User: I'd like to understand the surface this nanobody covers. The target is a DUF1508 domain-containing protein from bacteria, and I have both sequences.
Target: MVETLILISEDAHSTVAIIPEDDGTIHRISYEVLIQNPYKYSESEFHHEVHVVRRNRTDLRIESYNIRRSKLLKRFGWGIHLNSNGKLALVGANSDEYQNLATTIATERAVRISAE
Starting binder: QVQLVESGGGLVQAGGSLRLSCAASGSIDFIDRMGWYRQAPGKERELVAAITIVGITKYADSVKGRFTISRDNAKNTVYLQMNSLKPEDTAVYYCNFDTDDEVSPSDPDGLYWGKGTPVTVSS

Predicted starting complex, target first:
């Protein structure tokens, strides 16, 4: 696995980590899963936990999901660290850890909010 | 381009009721949350009520017990039943749809707003 920091979107709404409102949305549940379980889930396991386990959405094709489109990256100022085992953790865009990872490991930019 | 259209606003006496509706002009795939926000003059926009596709609801404390959010999946429509209206409820009410954009390369970030419908509650 290539260790990667997924950077917030180029046009992200926030460059500071924001806790999403507790409103049962996909992005709030995604936040809860990742912040409470750092480096527990791969991308596929994460999507399964969010959509199948927590939302009971067995009708969705979660294998086509792309975490690089997450609203955590687009709106809430959370980078995502993919470690060498392929496991995920949130890293606040305004944190020292984000800045350190951004200069020491491979990076990918999240999908832009606006389509090109 | 999908548009959200609110209806049902207007002038009503305190203690009265209104029912707001919001519908999308076309198909919006992967809806996650629909909601109502309001903005009174000189104030910031605030959440009034929201409902997710899986049925979780949230209400602002100021409207609990008086307002009810509901949806009609067949019509991509969300409703706000507003009972026991107070002058403090006077605002422009906006509907809002949020989507699961992790599946698609959607724009403008999977968030859709209506143009707003004014509600005035007279004493």
What is the binder sitting on?

Reply: Mostly a positively charged patch. The target offers Arg55, Arg57, Arg69, Lys71, Lys74 and Arg75, with His47, Tyr65 and Ile26 among them and an acidic spot at Asp22 and Asp23. The binder answers with acids: Asp32 in CDR1, and Asp98, Asp100, Asp101, Glu102 and Asp109 in CDR3. Arg33 in CDR1 pairs with the target's Asp23. Numbers simply count along each chain. All of this, structures and binding effects alike, comes from a prediction model; nothing has been measured in a laboratory.

User: Is R33N + E102D + L111I something I'd regret ordering, binding-wise?

Reply: In the reference, Arg33 makes a salt bridge with the target's Asp23. Glu102, in CDR3, hydrogen-bonds to His47, lies against Tyr65, Arg69 and Ser70, and has backbone hydrogen bonds with Asn66 and Arg69. Leu111, late in CDR3, rests on Arg75. Probably, yes: binding is predicted to get much worse. The model can't place this mutant with confidence, so there are no new contacts to read. Losing Arg33's charge opposite Asp23 is one plausible cause among three mutations. The reference stands.

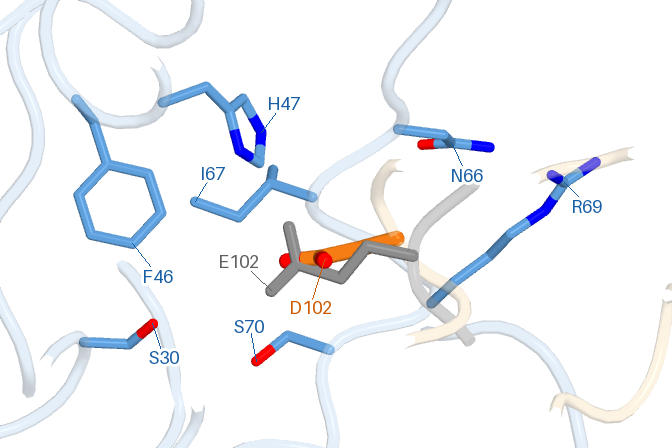
Close-up of E102D near the target's His47, Asn66, Arg69 and Ser70, with the old side chain gray, the new one orange and target residues blue. Throughout, dashed lines are the polar contacts of just the one model drawn; the text goes by what most predictions agree on, which may be fewer bonds.

User: Tell me plainly whether T52S + V103I helps or harms the binder's binding.

Reply: Thr52, in CDR2, makes only slight contact with the target's Asp23, Gly24 and Thr25; Val103, in CDR3, sits against Tyr65. Neither, really: predicted binding is about the same, and the reference is kept. Ser52 settles on Gly24 and Ile103 still covers Tyr65. Both swaps are small and keep each side chain's character, which probably explains the result.

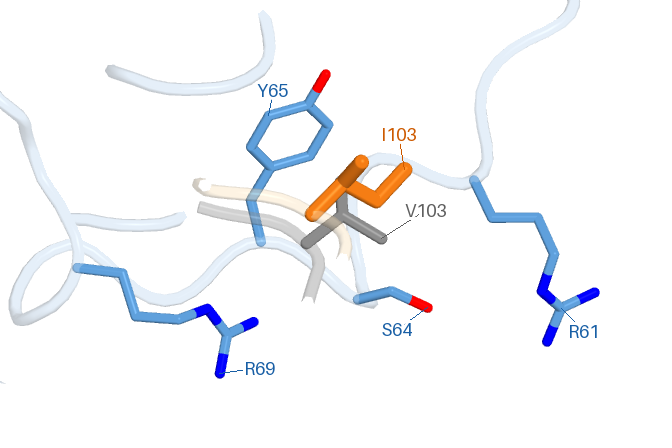
Close-up of V103I beside the target's Ser64, Tyr65 and Arg69.

User: If we make T52H + I53D + D109Y, do we lose affinity?

Reply: Thr52 and its CDR2 neighbor Ile53 have only light contacts, Ile53's being with the target's Arg55 and Arg57. Asp109, in CDR3, has a salt bridge and a backbone hydrogen bond to Arg75 and leans on Ile113. Yes, predicted affinity falls a long way, so the reference doesn't change. That happens even though Asp53 gains salt bridges to Arg55 and Arg57, and His52 hydrogen-bonds to the backbone of Asp23. Tyr109 reaches His13 and keeps the backbone bond to Arg75, but it has no charge to pair with that arginine, a likely part of the cost.

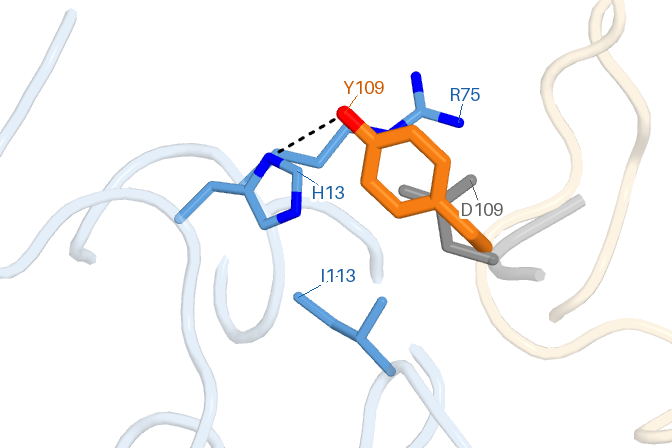
Close-up of D109Y with the target's His13, Arg75 and Ile113.

User: Imagine a version of this binder that differs from the reference only by E102D + V103P + L111D. How would its affinity for the target compare?

Reply: All three are CDR3 positions we've met: Glu102 on His47, Tyr65 and the Asn66–Ser70 stretch, Val103 on Tyr65, Leu111 on Arg75. The model expects lower affinity than the reference, which stays in place. Asp102 is left with a faint contact to Arg69, while Pro103 moves to Ser64 and Asp111 gains a salt bridge with Arg75. Asp is one carbon shorter than Glu, so it may not reach the same partners, though proline's rigidity could also contribute.

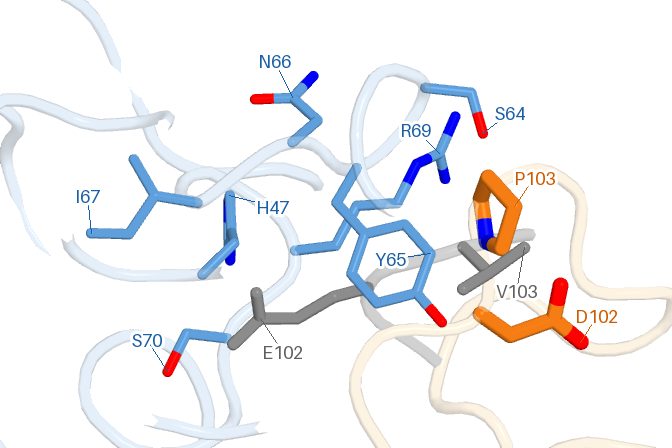
Close-up of E102D and V103P around the target's His47, Ser64, Tyr65 and Arg69.

User: I'm worried D100Y + D109Y might wreck binding. Should I be?

Reply: Asp100, in CDR3, hydrogen-bonds to the target's Tyr65 and touches Ile26; Asp109 is the partner of Arg75. Yes, binding is predicted to worsen badly, and the reference holds. Tyr100 turns to His51, with a hydrogen bond there, and Tyr109 lies against Ile113, Ser114 and Ala115. The pair removes two negative charges from a binder facing a basic surface, and the Arg75 salt bridge goes with them. The prediction can't say which mutation costs more.

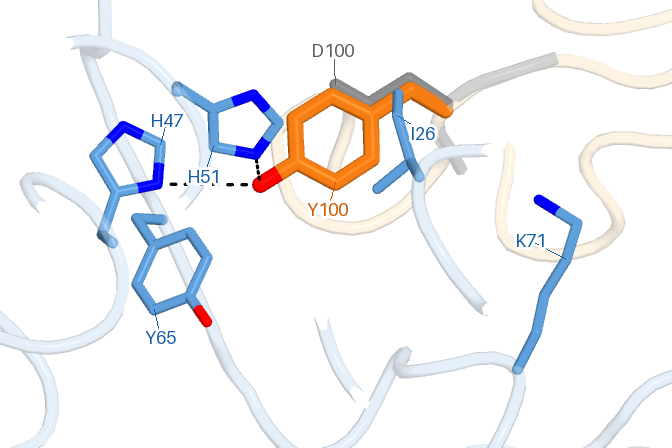
Close-up of D100Y near the target's Ile26, His51 and Tyr65.

User: Is D101T + P105S + L111N something I'd regret ordering?

Reply: Asp101 forms salt bridges with the target's Lys71 and Lys74, Pro105 has only a marginal contact with Arg69, and Leu111 rests on Arg75; all are in CDR3. Not on this evidence: the mutant is predicted to bind better, and it becomes the new reference. Thr101 gives up both salt bridges and instead hydrogen-bonds to Arg69 through its backbone and its side chain. Ser105 and Asn111 touch the target only lightly. These contacts don't fully explain the gain, and the three mutations share the credit.

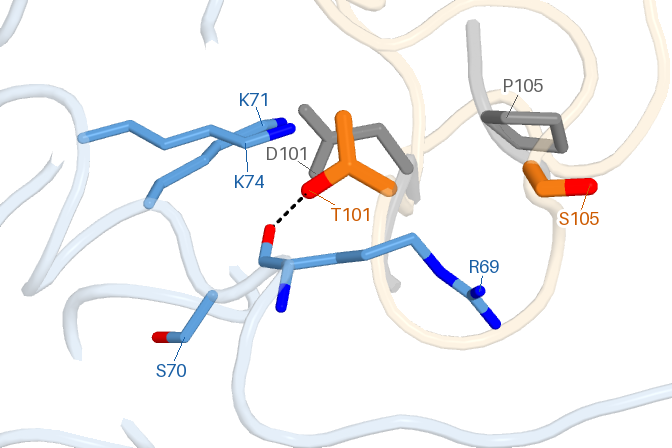
Close-up of D101T and P105S with the target's Arg69, Lys71 and Lys74.

User: Tell me plainly: does D32Y + R33Y + D100N help or harm, measured against that new reference?

Reply: Asp32, in CDR1, has a salt bridge with the target's Arg55 and a hydrogen bond to the backbone of Ile26. Arg33 holds Asp23, and Asp100 now touches Ile26. Harms, according to the prediction, and by a lot; the reference is unchanged. The model finds no placement it trusts, so the new side chains' contacts are unknown. All three mutations remove a charge, two of them from salt bridges, which is a reasonable suspicion but no more.

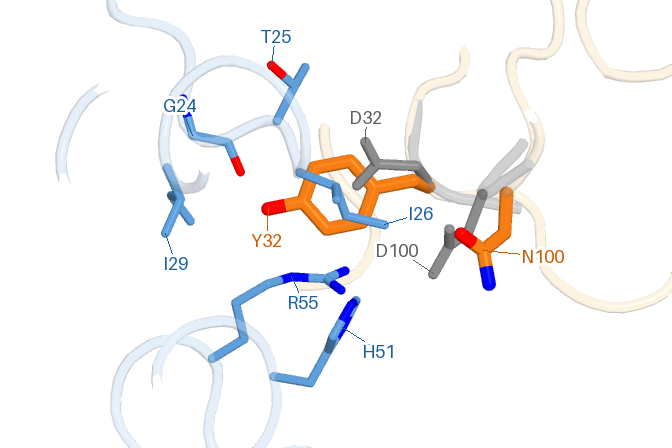
Close-up of D32Y and D100N laid onto the earlier design's pose, near the target's Ile26, His51 and Arg55.

User: If we make D98N + E102D + G110R, do we lose affinity?

Reply: Asp98 opens the CDR3 contacts with salt bridges to the target's Lys71 and Arg75. Glu102 hydrogen-bonds to Tyr65 and Ser70 and keeps its backbone bonds with Asn66 and Arg69. Gly110 only grazes Arg75. Yes, a large loss is predicted, and we keep the reference. Again the pose is too uncertain to interpret. Asn98 can't form a salt bridge, and Arg110 brings positive charge toward a basic patch, so either could plausibly hurt.

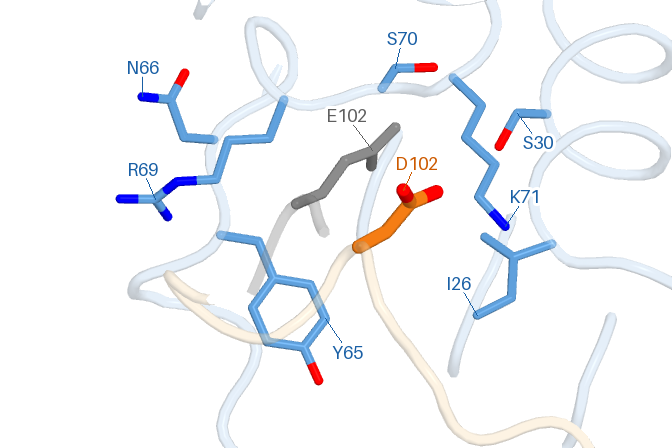
Close-up of E102D near the target's Tyr65, Asn66, Arg69 and Ser70.

User: Now imagine the reference with only V103L + D109Q + G110R. How would its affinity compare?

Reply: In this reference Val103 leans on the target's Ile62, Asp109 has its salt bridge and backbone bond to Arg75 plus a backbone pairing with Ile113, and Gly110 sits close to Arg75. Lower affinity is predicted, so nothing is carried forward. Leu103 covers Tyr65 and Arg110 finds a salt bridge with Glu116, but Gln109 merely rests on Lys71 and Arg75. Swapping an acid for a neutral side chain beside Arg75 is the likeliest weakness, though the mutations weren't separated.

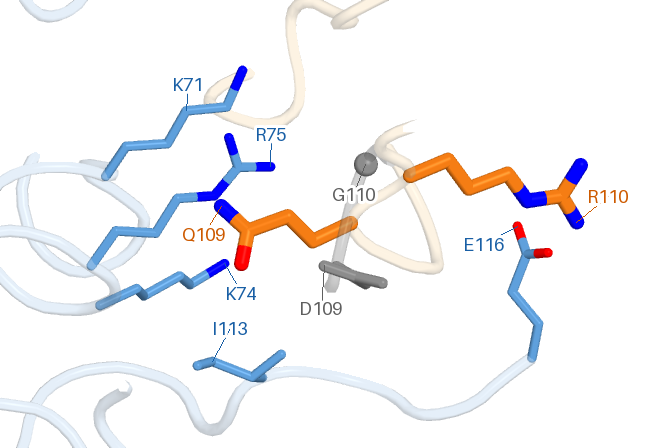
Close-up of D109Q and G110R with the target's Arg75, Ile113 and Glu116.

User: I'm worried I53W + K58N might wreck binding. Should I be?

Reply: Both are in CDR2. Ile53 barely meets the target's Arg55 and Arg57, while Lys58 has a salt bridge with Glu21. No, the pair is predicted to enhance binding, and this mutant is the reference from here on. Trp53 now lies on Arg57, and Asn58 trades the Glu21 salt bridge for contact with Asp23. A large aromatic ring offers arginine more surface than isoleucine does, which may account for some of the gain; Asn58's share is unknown.

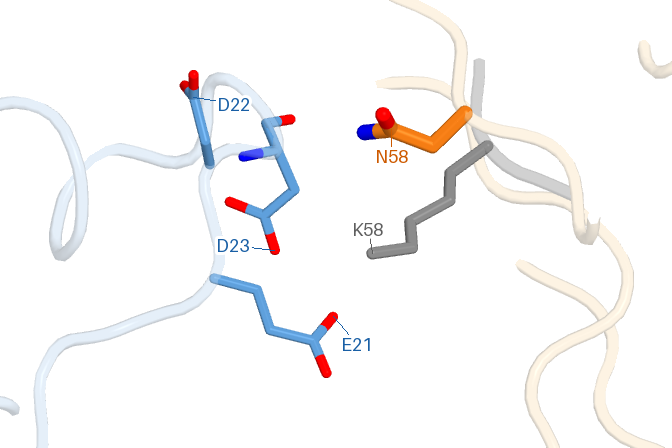
Close-up of K58N with the target's Glu21, Asp22 and Asp23.

User: Would I regret ordering V54I + T99I + V103I?

Reply: Val54, in CDR2, touches the target's Arg57. Thr99, in CDR3, gives a backbone hydrogen bond to Lys71, and Val103 is back on Tyr65. Probably; binding is predicted to get worse, and the reference remains. Ile54 adds Arg55, Ile99 keeps its backbone bond, and Ile103 shifts to Ile62. Glu102 also loses its hydrogen bond to His47. The contacts don't single out a culprit.

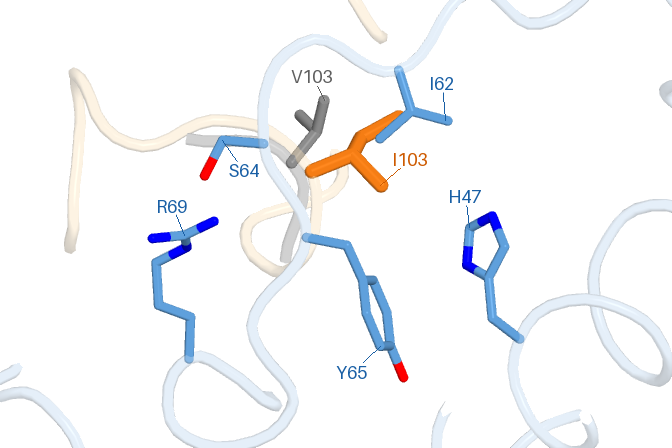
Close-up of V103I near the target's Ile62, Tyr65 and Arg69.

User: Tell me plainly whether R33K + W53F + V54I helps or harms.

Reply: Here Arg33 pairs with the target's Asp23, while Trp53 and Val54 both lie on Arg57. Neither, really: predicted binding is roughly unchanged, and the reference is retained. Lys33 keeps the salt bridge, Phe53 stays on Arg57, and Ile54 touches Arg55 as well. Positive stays positive and aromatic stays aromatic, which fits the flat result.

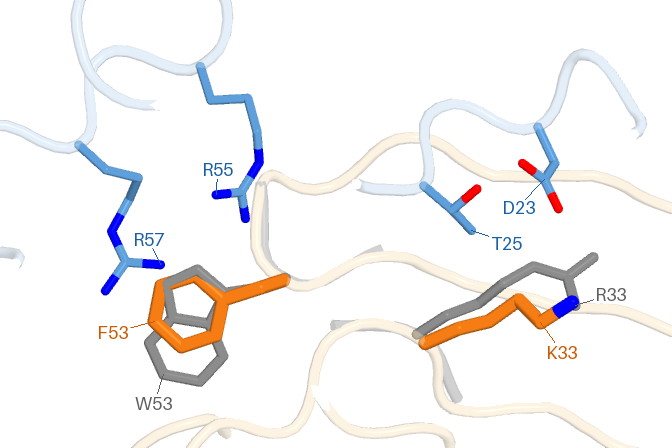
Close-up of R33K and W53F with the target's Asp23, Arg55 and Arg57.

User: If we make I56V + V103I, do we lose affinity?

Reply: Ile56, in CDR2, rests on the target's Gly24, and Val103 on Tyr65. No, affinity is predicted to hold at about the same level, and the reference stays. Val56 has a looser contact with Asp23 and Gly24, while Ile103 keeps Tyr65 and adds a backbone hydrogen bond to Arg69. Exchanging one small greasy side chain for another seems to matter little here.

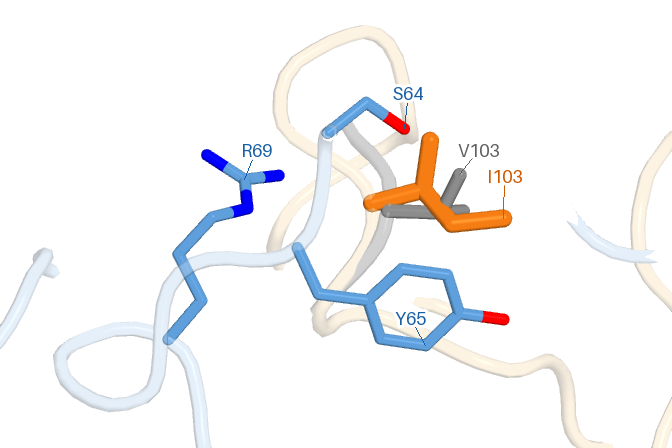
Close-up of V103I with the target's Ser64, Tyr65 and Arg69.

User: Imagine that same pair plus one more: I56V + E102S + V103I. How would it compare with the reference?

Reply: The addition is at Glu102, which hydrogen-bonds to the target's His47 and covers Tyr65 and Ser70. Lower affinity is predicted, so the reference holds. Ser102 keeps only the backbone bonds with Asn66 and Arg69, and Arg33 loses its salt bridge to Asp23. Since I56V + V103I alone is about neutral, this comparison points to E102S: serine is shorter and uncharged, so it likely can't replace glutamate's side-chain contacts.

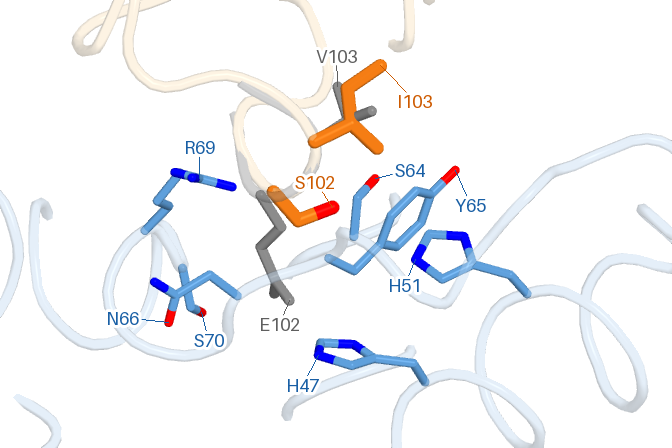
Close-up of E102S and V103I near the target's His47, Tyr65, Asn66 and Arg69.

User: I'm worried about W53I + N58K + N111D. Should I be?

Reply: Trp53 covers the target's Arg57, Asn58 touches Asp23, and Asn111 brushes Arg75. Yes, binding is predicted to worsen, and the reference is kept. Ile53 has only weak contact with Arg55 and Arg57, Lys58 stays on Asp23 without regaining a salt bridge, and Asp111 still just brushes Arg75. Losing the aromatic ring over Arg57 is a likely contributor, but three mutations changed together.

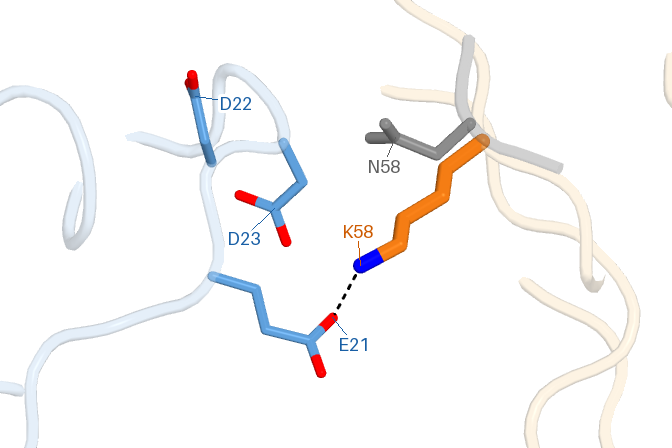
Close-up of N58K with the target's Glu21, Asp22 and Asp23.

User: Is E102S + V103I, without I56V, something I'd regret ordering?

Reply: The starting contacts are the same: Glu102 on His47, Tyr65 and Ser70 of the target, Val103 on Tyr65. Probably; predicted binding again gets worse, and the reference survives. Ser102 retains Tyr65 and the backbone bonds, but not His47 or Ser70. Ile103 stays on Tyr65. This agrees with the earlier hint that glutamate's side chain matters.

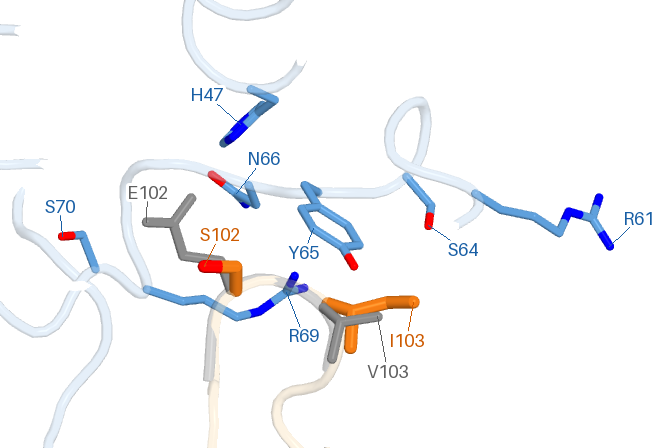
Close-up of E102S and V103I with the target's His47, Tyr65, Asn66 and Ser70.

User: Tell me plainly whether R33K + E102K + S104N helps or harms.

Reply: Arg33 and Glu102 have the roles already described, and Ser104, in CDR3, barely meets the target's Arg69. Harms, with a large predicted drop; the reference stays. Lys33 keeps Asp23 and Asn104 gains a hydrogen bond to Arg69, but Lys102 loses His47, Ser70 and the backbone bond to Arg69. Putting a positive charge where the target is already basic is the likely problem.

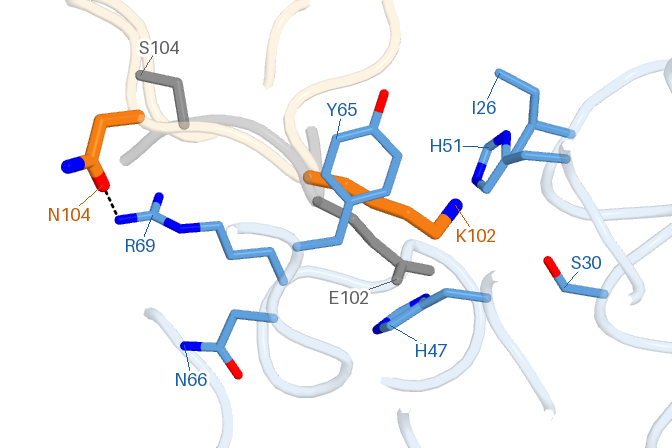
Close-up of E102K and S104N near the target's His47, Tyr65, Asn66 and Arg69.

User: So which design comes out best?

Reply: The one carrying I53W + K58N + D101T + P105S + L111N, predicted to bind far better than the starting binder.
Best design: QVQLVESGGGLVQAGGSLRLSCAASGSIDFIDRMGWYRQAPGKERELVAAITWVGITNYADSVKGRFTISRDNAKNTVYLQMNSLKPEDTAVYYCNFDTDTEVSSSDPDGNYWGKGTPVTVSS

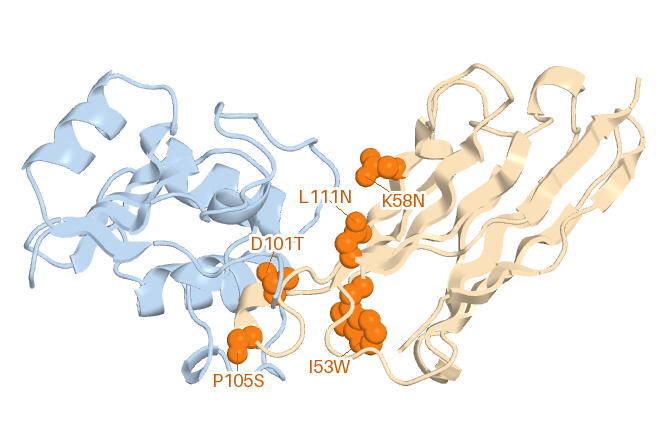
The whole complex, with the target pale blue, the binder pale orange, and side chains that differ from the start shown as orange spheres.

User: What does this target want from a binder, then?

Reply: The predictions favor acids facing its basic patch, placed precisely. Position 102 has the clearest case: keep glutamate, since serine is predicted to weaken binding, and every set containing aspartate or lysine there did worse too. Keep Asp109 for Arg75, Asp98 for Lys71 and Arg75, Asp32 for Arg55, and Asp100 near Ile26 and Tyr65. Replacements at these four appeared only in losing combinations, so their individual costs are uncertain.

More acid isn't automatically better. Thr101 arrived in an improved mutant despite losing two salt bridges, and new aspartates at 53 or 111 came only with losses.

Position 33 wants a positive charge for Asp23, and lysine seems to serve as well as arginine. Position 53 favors an aromatic over Arg57, tryptophan or phenylalanine. Position 103 needs a modest greasy side chain against Tyr65: valine or isoleucine, with leucine and proline seen only in weaker sets. Asn58, Ser105 and Asn111 belong to the best design, but their separate contributions are unresolved.

Above all, avoid placing positive charge against the basic patch, or trading away the acids that already have partners there.